Q: The target is the thioredoxin domain of Arabidopsis thaliana 5'-adenylylsulfate reductase-like 4: GVESDERPRFVAVTEGDERWLQIALDMIHKNKCDYVALLFYASWCPFSRSFRPSFDVISSLYSSIPHFAIKESSIKPSTLSKYGVHGFPTLLLLNSTMRARYRGTRMLDSLVAFYSDVTG

The starting design is a 90-residue minibinder: NRLRREIVALLREIVRVHREDGGEDPDLMEDLVKSDVDNIDAFKAAHLKDFIQSLKRIAGDDPSPKLLELLRRLEAVVQELLEEEERARQ

Here is the predicted structure of the unmutated complex.
């Protein structure tokens, strides 16, 4: 029926900037999704470049979560500091009450464990 | 590599001067520089050029004359590294 698309599916990773960060937070506050995933990255950082394929894969596995990749050059330094982004890459899973920072490797098993632990 | 050691020295001095100047987001600058310094051999010169632009954004629109000179020197050394990499490409 009309409710046949109850499984929200998000376009894979959205390339975001400061505005998209605010949009992602608004989606949580308006109950459009339970979590959002934010990858802060820098094009000059080799670890960001090596991490990105793993982020792309995890986004496909958790397609009910919108995933945003936010380039450091498109966001104010003060905003990076506000979210505790001290280096790149930084992956956050957010809901209305918490921010969980990923501290693991780019290995898919580690990412799956993190997402499962955070989202239940 | 001698150029990379000079880059590291300049990066460390930039962090110190920015903090002494009372610049904004000094911990962010320090943390990003530490990451680059710890992994300096993993960076190509082209990517270090992009990193300098990020440092300039943190330094802001009106950095001190000393900070400006350090950034200018860093740009010059990274440009020299780029030219060295291009010659070695063969």
């Amino acid at each position: 029926g009309v409710e046949s698309d109850e499984r929200p599916r998000f376009v894979a990773v959205t390339e975001g900037d400061e505005r998209w960060l605010q949009i992602a937070l608004d989606m949580i506050h308006k109950n459009k999704c339970d979590y959002v995933a934010l990858l802060f990255y820098a094009s000059w950082c080799p670890f960001s470049r090596s991490f990105r394929p793993s982020f792309d894969v995890i986004s496909s596995l958790y397609s009910s979560i919108p995933h945003f990749a936010i380039k450091e050059s498109s966001i104010k330094p003060s905003t990076l500091s506000k979210y505790g982004v001290h280096g790149f890459p930084t992956l956050l899973l957010l809901n209305s009450t918490m921010r969980a920072r990923y501290r693991g490797t780019r290995m898919l098993d580690s990412l799956v464990a993190f997402y499962s632990d955070v989202t239940g | 590599n001698r150029l990379r050691r000079e880059i590291v020295a300049l990066l460390r001095e930039i962090v110190r001067v920015h903090r002494e100047d009372g610049g904004e987001d000094p911990d962010l600058m320090e943390d990003l520089v530490k990451s680059d310094v710890d992994n300096i051999d993993a960076f190509k010169a082209a990517h270090l050029k992009d990193f300098i632009q990020s440092l300039k954004r943190i330094a802001g629109d009106d950095p001190s004359p000393k900070l400006l000179e350090l950034l200018r020197r860093l740009e010059a050394v990274v440009q020299e590294l780029l030219e060295e990499e291009e010659r070695a490409r063969q």

How does it sit on the target?

A: Every structure and effect on binding described here is computed, with no experiment behind it. The binder mainly uses its second and third helices. Its Phe43, His47, Asp50, Phe51 and Ser54 surround the target's Trp44, while its Asp25, Leu28 and Ile58 gather at target Pro77. Along helix 2, binder Asp31, Leu32 and Asn39 meet target His86, Phe88 and Phe47, respectively. On helix 3, binder Arg57 forms a salt bridge with target Glu72.

Q: What happens with the binder swaps Asp25→Leu + His47→Phe?

A: This mutant ranks far below the start, which remains the baseline, the best design so far. Asp25, in a loop, rests on target Pro77 and hydrogen-bonds to Ser81; His47, in helix 3, lies against target Trp44 and Arg49 and hydrogen-bonds to the latter. Neither new side chain can make such bonds, but the mutant has no reliable placement, and the blame cannot be divided.

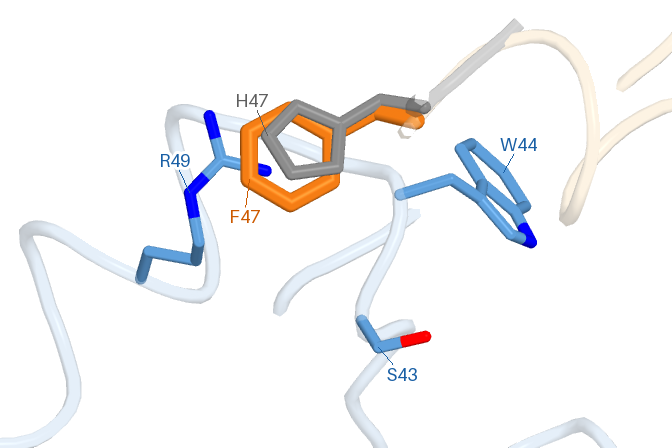
His47→Phe laid onto the baseline pose, with the old side chain gray, the new one orange, and target Ser43, Trp44 and Arg49 blue. Throughout, dashed lines are the polar contacts of just the one model drawn; some don't hold up in repeat predictions, and the text doesn't count them.

Q: How about Ser35→Gln?

A: The calculation disfavors it. Ser35, in helix 2, has no consistent contact with the target, and the mutant's position is uncertain, so the contacts do not explain the drop.

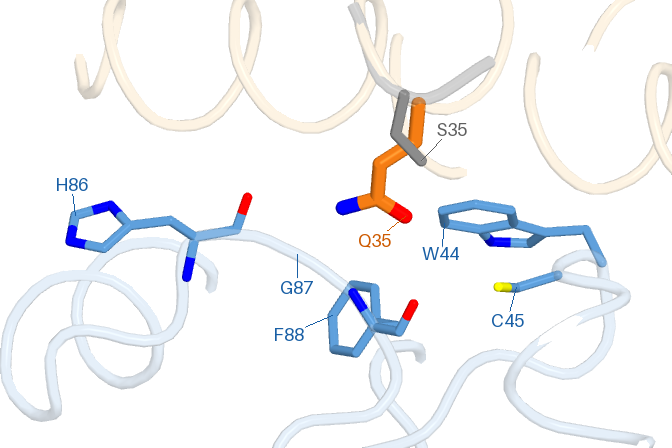
Ser35→Gln laid onto the baseline pose, near target Trp44, Cys45, His86, Gly87 and Phe88.

Q: And Asp31→Gly?

A: It scores far above the start and becomes the baseline. Asp31, in helix 2, leans on target His86 and hydrogen-bonds to it. Glycine only grazes that histidine, while binder Leu32 gains contact with target Trp44. Possibly the aspartate costs more in crowding or lost hydration than its hydrogen bond repays, and removing it lets the helix settle against the target loop.

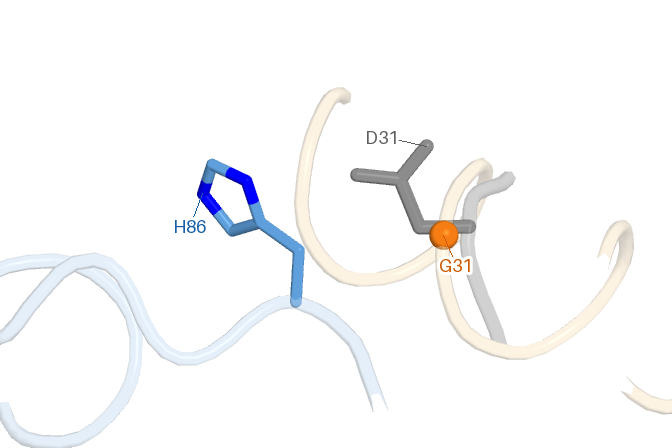
Asp31→Gly beside target His86.

Q: What does His47→Asp do?

A: It is expected to help greatly, and joins Gly31 in the baseline. Position 47 still lies against target Trp44, but its hydrogen bond to Arg49 becomes a salt bridge. A negative carboxylate plausibly suits that positive arginine better than a mostly neutral histidine does. Elsewhere, binder Ala42 reaches target Phe47, and binder Leu32 leaves target Trp44.

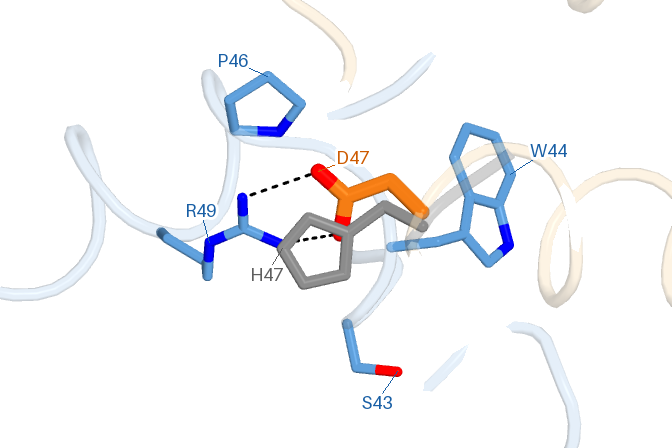
His47→Asp with target Ser43, Trp44, Pro46 and Arg49.

Q: How does Phe43→Leu fare?

A: It ranks lower than the baseline. From the loop between helices 2 and 3, Phe43 spans target Trp44, Pro46 and Phe47, whereas leucine keeps only Pro46. Binder Leu32 and Ala42 also lose touch with target Gly87 and Phe47, respectively. This cluster of target rings seems to need the breadth of an aromatic side chain.

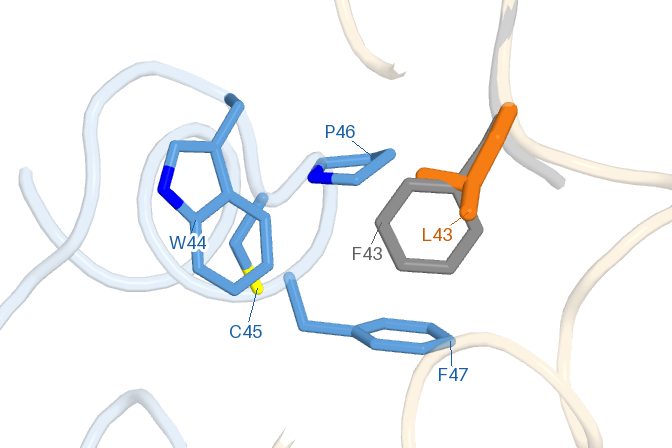
Phe43→Leu with target Trp44, Cys45, Pro46 and Phe47.

Q: What about Gly31→Ser + Ser54→Asp?

A: The pair is strongly disfavored. Ser54, in helix 3, hydrogen-bonds to target Trp44 and Glu72, so an aspartate there may be repelled by the glutamate. Serine at 31 also puts a side chain back beside target His86. Either could be responsible, and no dependable arrangement of the complex emerges to tell them apart.

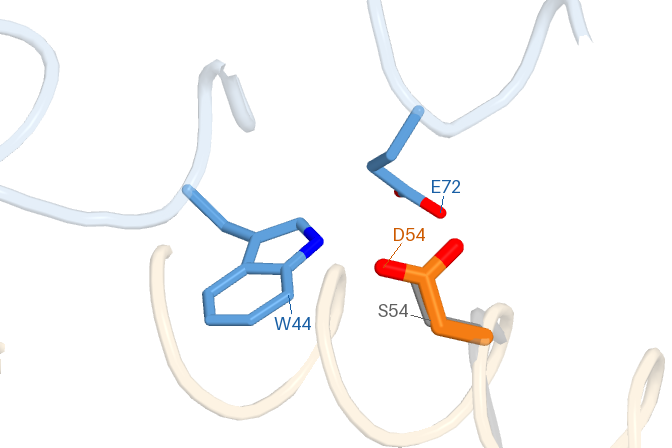
Ser54→Asp laid onto the baseline pose, with target Trp44 and Glu72.

Q: And Phe51→Ile?

A: It scores far below the baseline. Both side chains reach target Trp44 from helix 3, but helix 2 changes its contacts. Binder Leu32 picks up target Trp44 while losing Gly87 and a backbone hydrogen bond to His86, and binder Ala42 loses target Phe47. Replacing a flat ring with a smaller, branched group may shift how the whole binder sits.

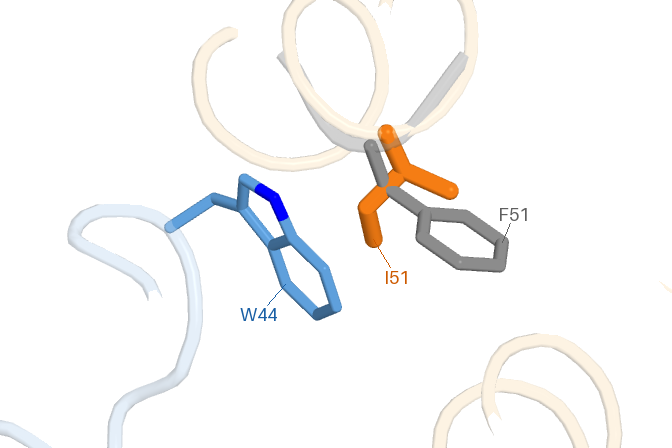
Phe51→Ile beside target Trp44.

Q: What comes of Asp27→Leu?

A: The ranking hardly moves, and the baseline keeps Asp27. This helix 2 position touches target His86 with either side chain, which suggests that its charge matters little.

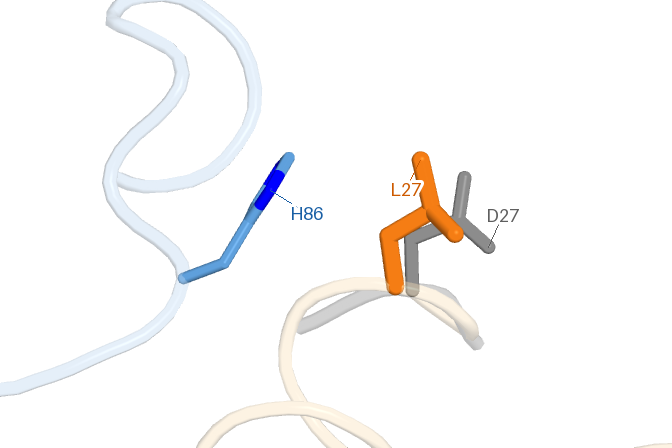
Asp27→Leu beside target His86.

Q: How does Leu28→Phe compare?

A: It is expected to hurt considerably. Like leucine, the phenylalanine reaches from helix 2 to target Pro77 and Leu80. However, binder Asp25 loses its hydrogen bond to target Ser81, and binder Leu32 and Phe43 part from target Gly87 and Phe47, respectively. The ring is probably too bulky for this spot and pushes other contacts apart.

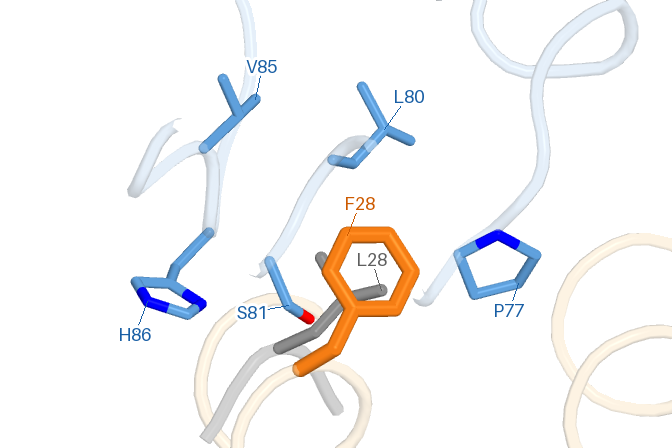
Leu28→Phe with target Pro77, Leu80, Ser81, Val85 and His86.

Q: What about Asp27→Leu + Leu32→Ala?

A: This mutant ranks much lower. Leu32, in helix 2, covers target Gly87 and Phe88, and its backbone hydrogen-bonds to that of His86. Alanine merely brushes His86, and binder Ala42 loses target Phe47. Leu27 still meets target His86 and makes little difference alone, so the alanine is the likely cause. The leucine side chain may hold the backbone where it can bond.

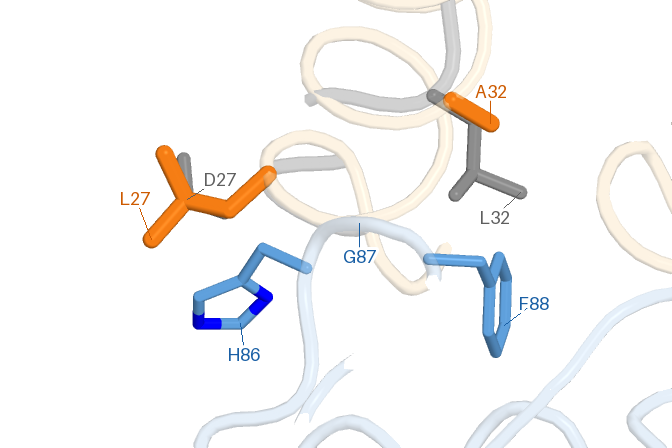
Asp27→Leu + Leu32→Ala with target His86, Gly87 and Phe88.

Q: And Asp36→Tyr?

A: It scores about level with the baseline and is not kept. Asp36, in helix 2, only skims target Trp44, and tyrosine finds no lasting partner. Binder Leu32 gains target Trp44 while giving up Gly87 and the backbone bond to His86, so losing that bond is evidently not always costly.

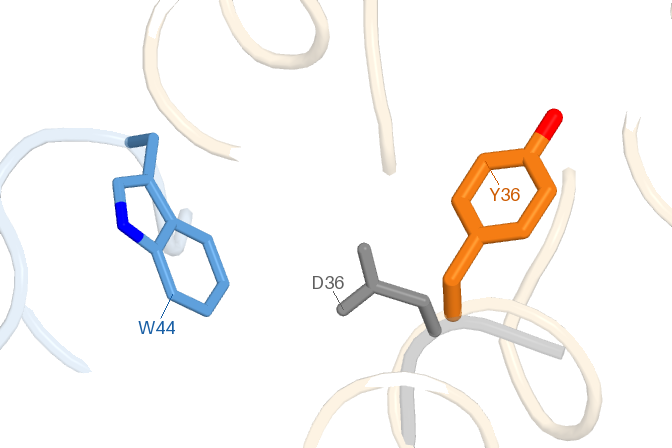
Asp36→Tyr near target Trp44.

Q: What is the effect of Arg57→Ile?

A: The calculation heavily disfavors it. Arg57 extends from helix 3 to pair with target Glu72 and lie along Ser73. Isoleucine has neither the charge nor the reach, a likely explanation, although the mutant cannot be placed with any certainty.

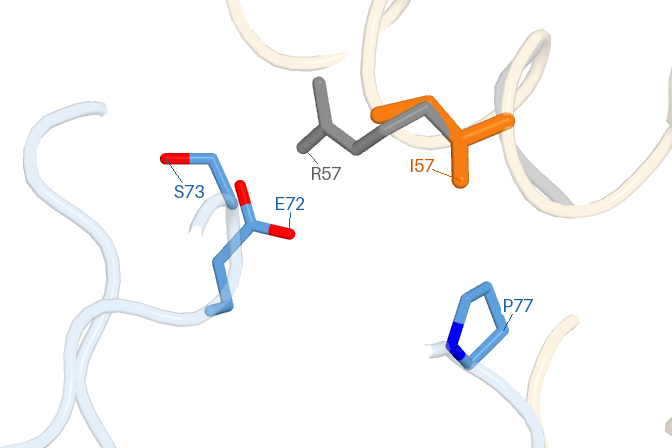
Arg57→Ile laid onto the baseline pose, with target Glu72, Ser73 and Pro77.

Q: How about Asp25→Thr?

A: It falls far below the baseline, with no trustworthy bound position. Threonine can hydrogen-bond, but it is shorter, branched and uncharged, and may not reach target Ser81 from the loop while fitting against Pro77. The earlier mutant containing Leu25 is also consistent with a preference for aspartate here.

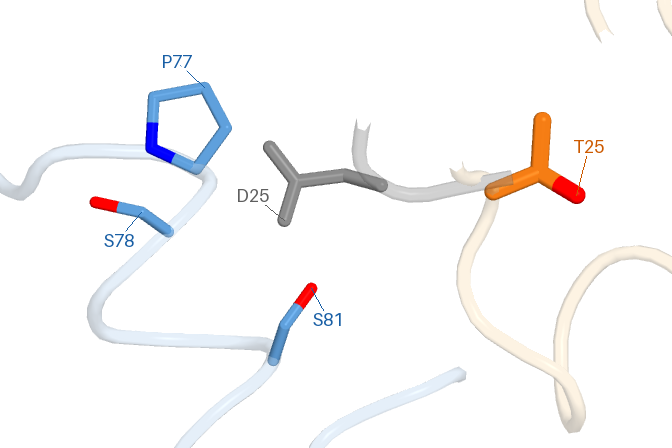
Asp25→Thr laid onto the baseline pose, with target Pro77, Ser78 and Ser81.

Q: What does Ala42→Met do?

A: It is expected neither to help nor to hurt, so Ala42 stays. Both residues touch target Phe47 from helix 2, and the longer side chain picks up no new partner. There appears to be room here, with little reward for filling it.

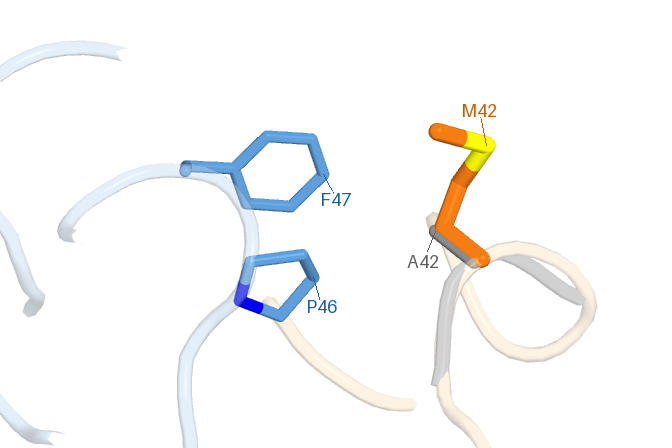
Ala42→Met with target Pro46 and Phe47.

Q: And Ser35→Gln + Asp36→Val?

A: The pair ranks higher, and both swaps enter the baseline. Where serine has no regular partner, Gln35 lies against target Phe47 and hydrogen-bonds to the backbone of Phe88. Val36, like the aspartate, only grazes target Trp44. The new contacts belong to glutamine, yet that swap alone is disfavored in the starting design. Its value may depend on Val36, on Gly31 and Asp47, or on all of them, so neither swap earns sole credit.

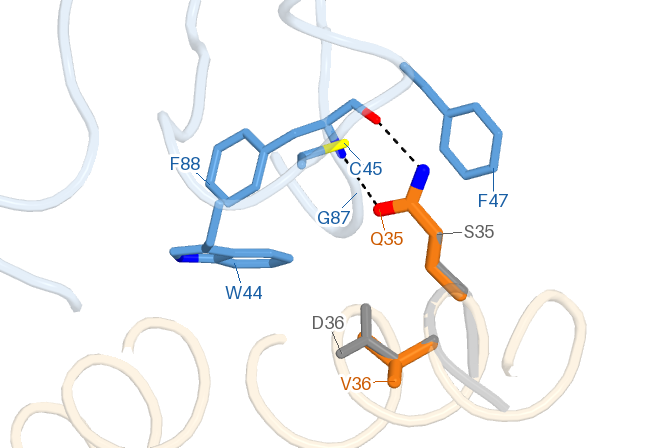
Ser35→Gln + Asp36→Val with target Trp44, Cys45, Phe47, Gly87 and Phe88.

Q: How does Gln35→Ile + Asn39→Met fare?

A: It scores below the baseline. Ile35 touches target Trp44, Phe47, Gly87 and Phe88 but cannot make glutamine's hydrogen bond. Met39, also in helix 2, meets target Phe47 as asparagine does. Binder Asp27 gains target His86, binder Ala42 loses target Phe47, and binder Leu32 trades target Gly87 and its His86 backbone bond for Trp44. Extra nonpolar contact may not repay the lost hydrogen bonds, though the two swaps cannot be separated.

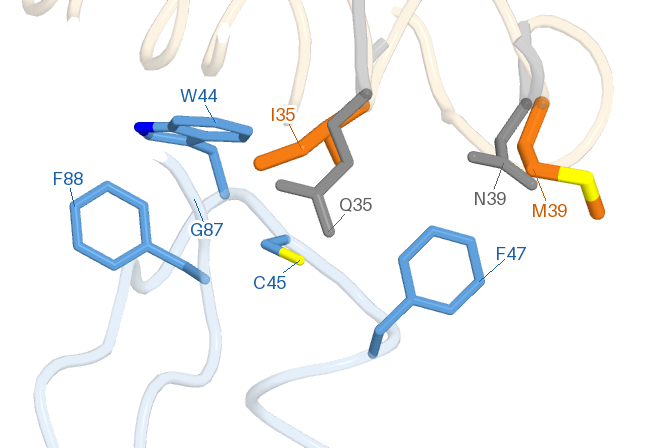
Gln35→Ile + Asn39→Met with target Trp44, Cys45, Phe47, Gly87 and Phe88.

Q: Which design ranks highest overall?

A: The one carrying Asp31→Gly + Ser35→Gln + Asp36→Val + His47→Asp. It scores far above the start, and its interface is predicted with confidence.

Its sequence is: NRLRREIVALLREIVRVHREDGGEDPDLMEGLVKQVVDNIDAFKAADLKDFIQSLKRIAGDDPSPKLLELLRRLEAVVQELLEEEERARQ

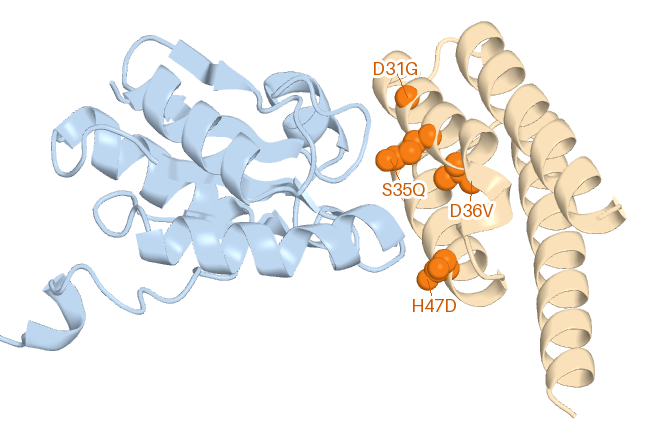
The whole final complex, with the target pale blue, the binder pale orange, and side chains that differ from the start as orange spheres.

Q: So what does this target want from a binder?

A: The predictions favor a closely fitted nonpolar surface with well-matched polar partners. On the binder, that means aromatic Phe43 and Phe51 around target Trp44, Leu28 against target Pro77 and Leu80, and Leu32 over target Gly87 and Phe88. They favor opposite charges, with binder Asp47 facing target Arg49 and binder Arg57 facing target Glu72. The top design also has hydrogen bonds from binder Asp25 to target Ser81, from binder Ser54 to target Trp44 and Glu72, and from binder Gln35, accompanied by Val36, to the target's Phe88 backbone. Beside target His86, glycine is preferred to aspartate at binder position 31.

Binder positions 27, 36 and 42 look tolerant of the swaps tried. The predictions argue against replacing the rings at 43 and 51, enlarging Leu28, trimming Leu32, or giving up Asp25 or Arg57. Less certainly, they also disfavor an acid next to target Glu72 and a purely nonpolar residue in place of binder Gln35.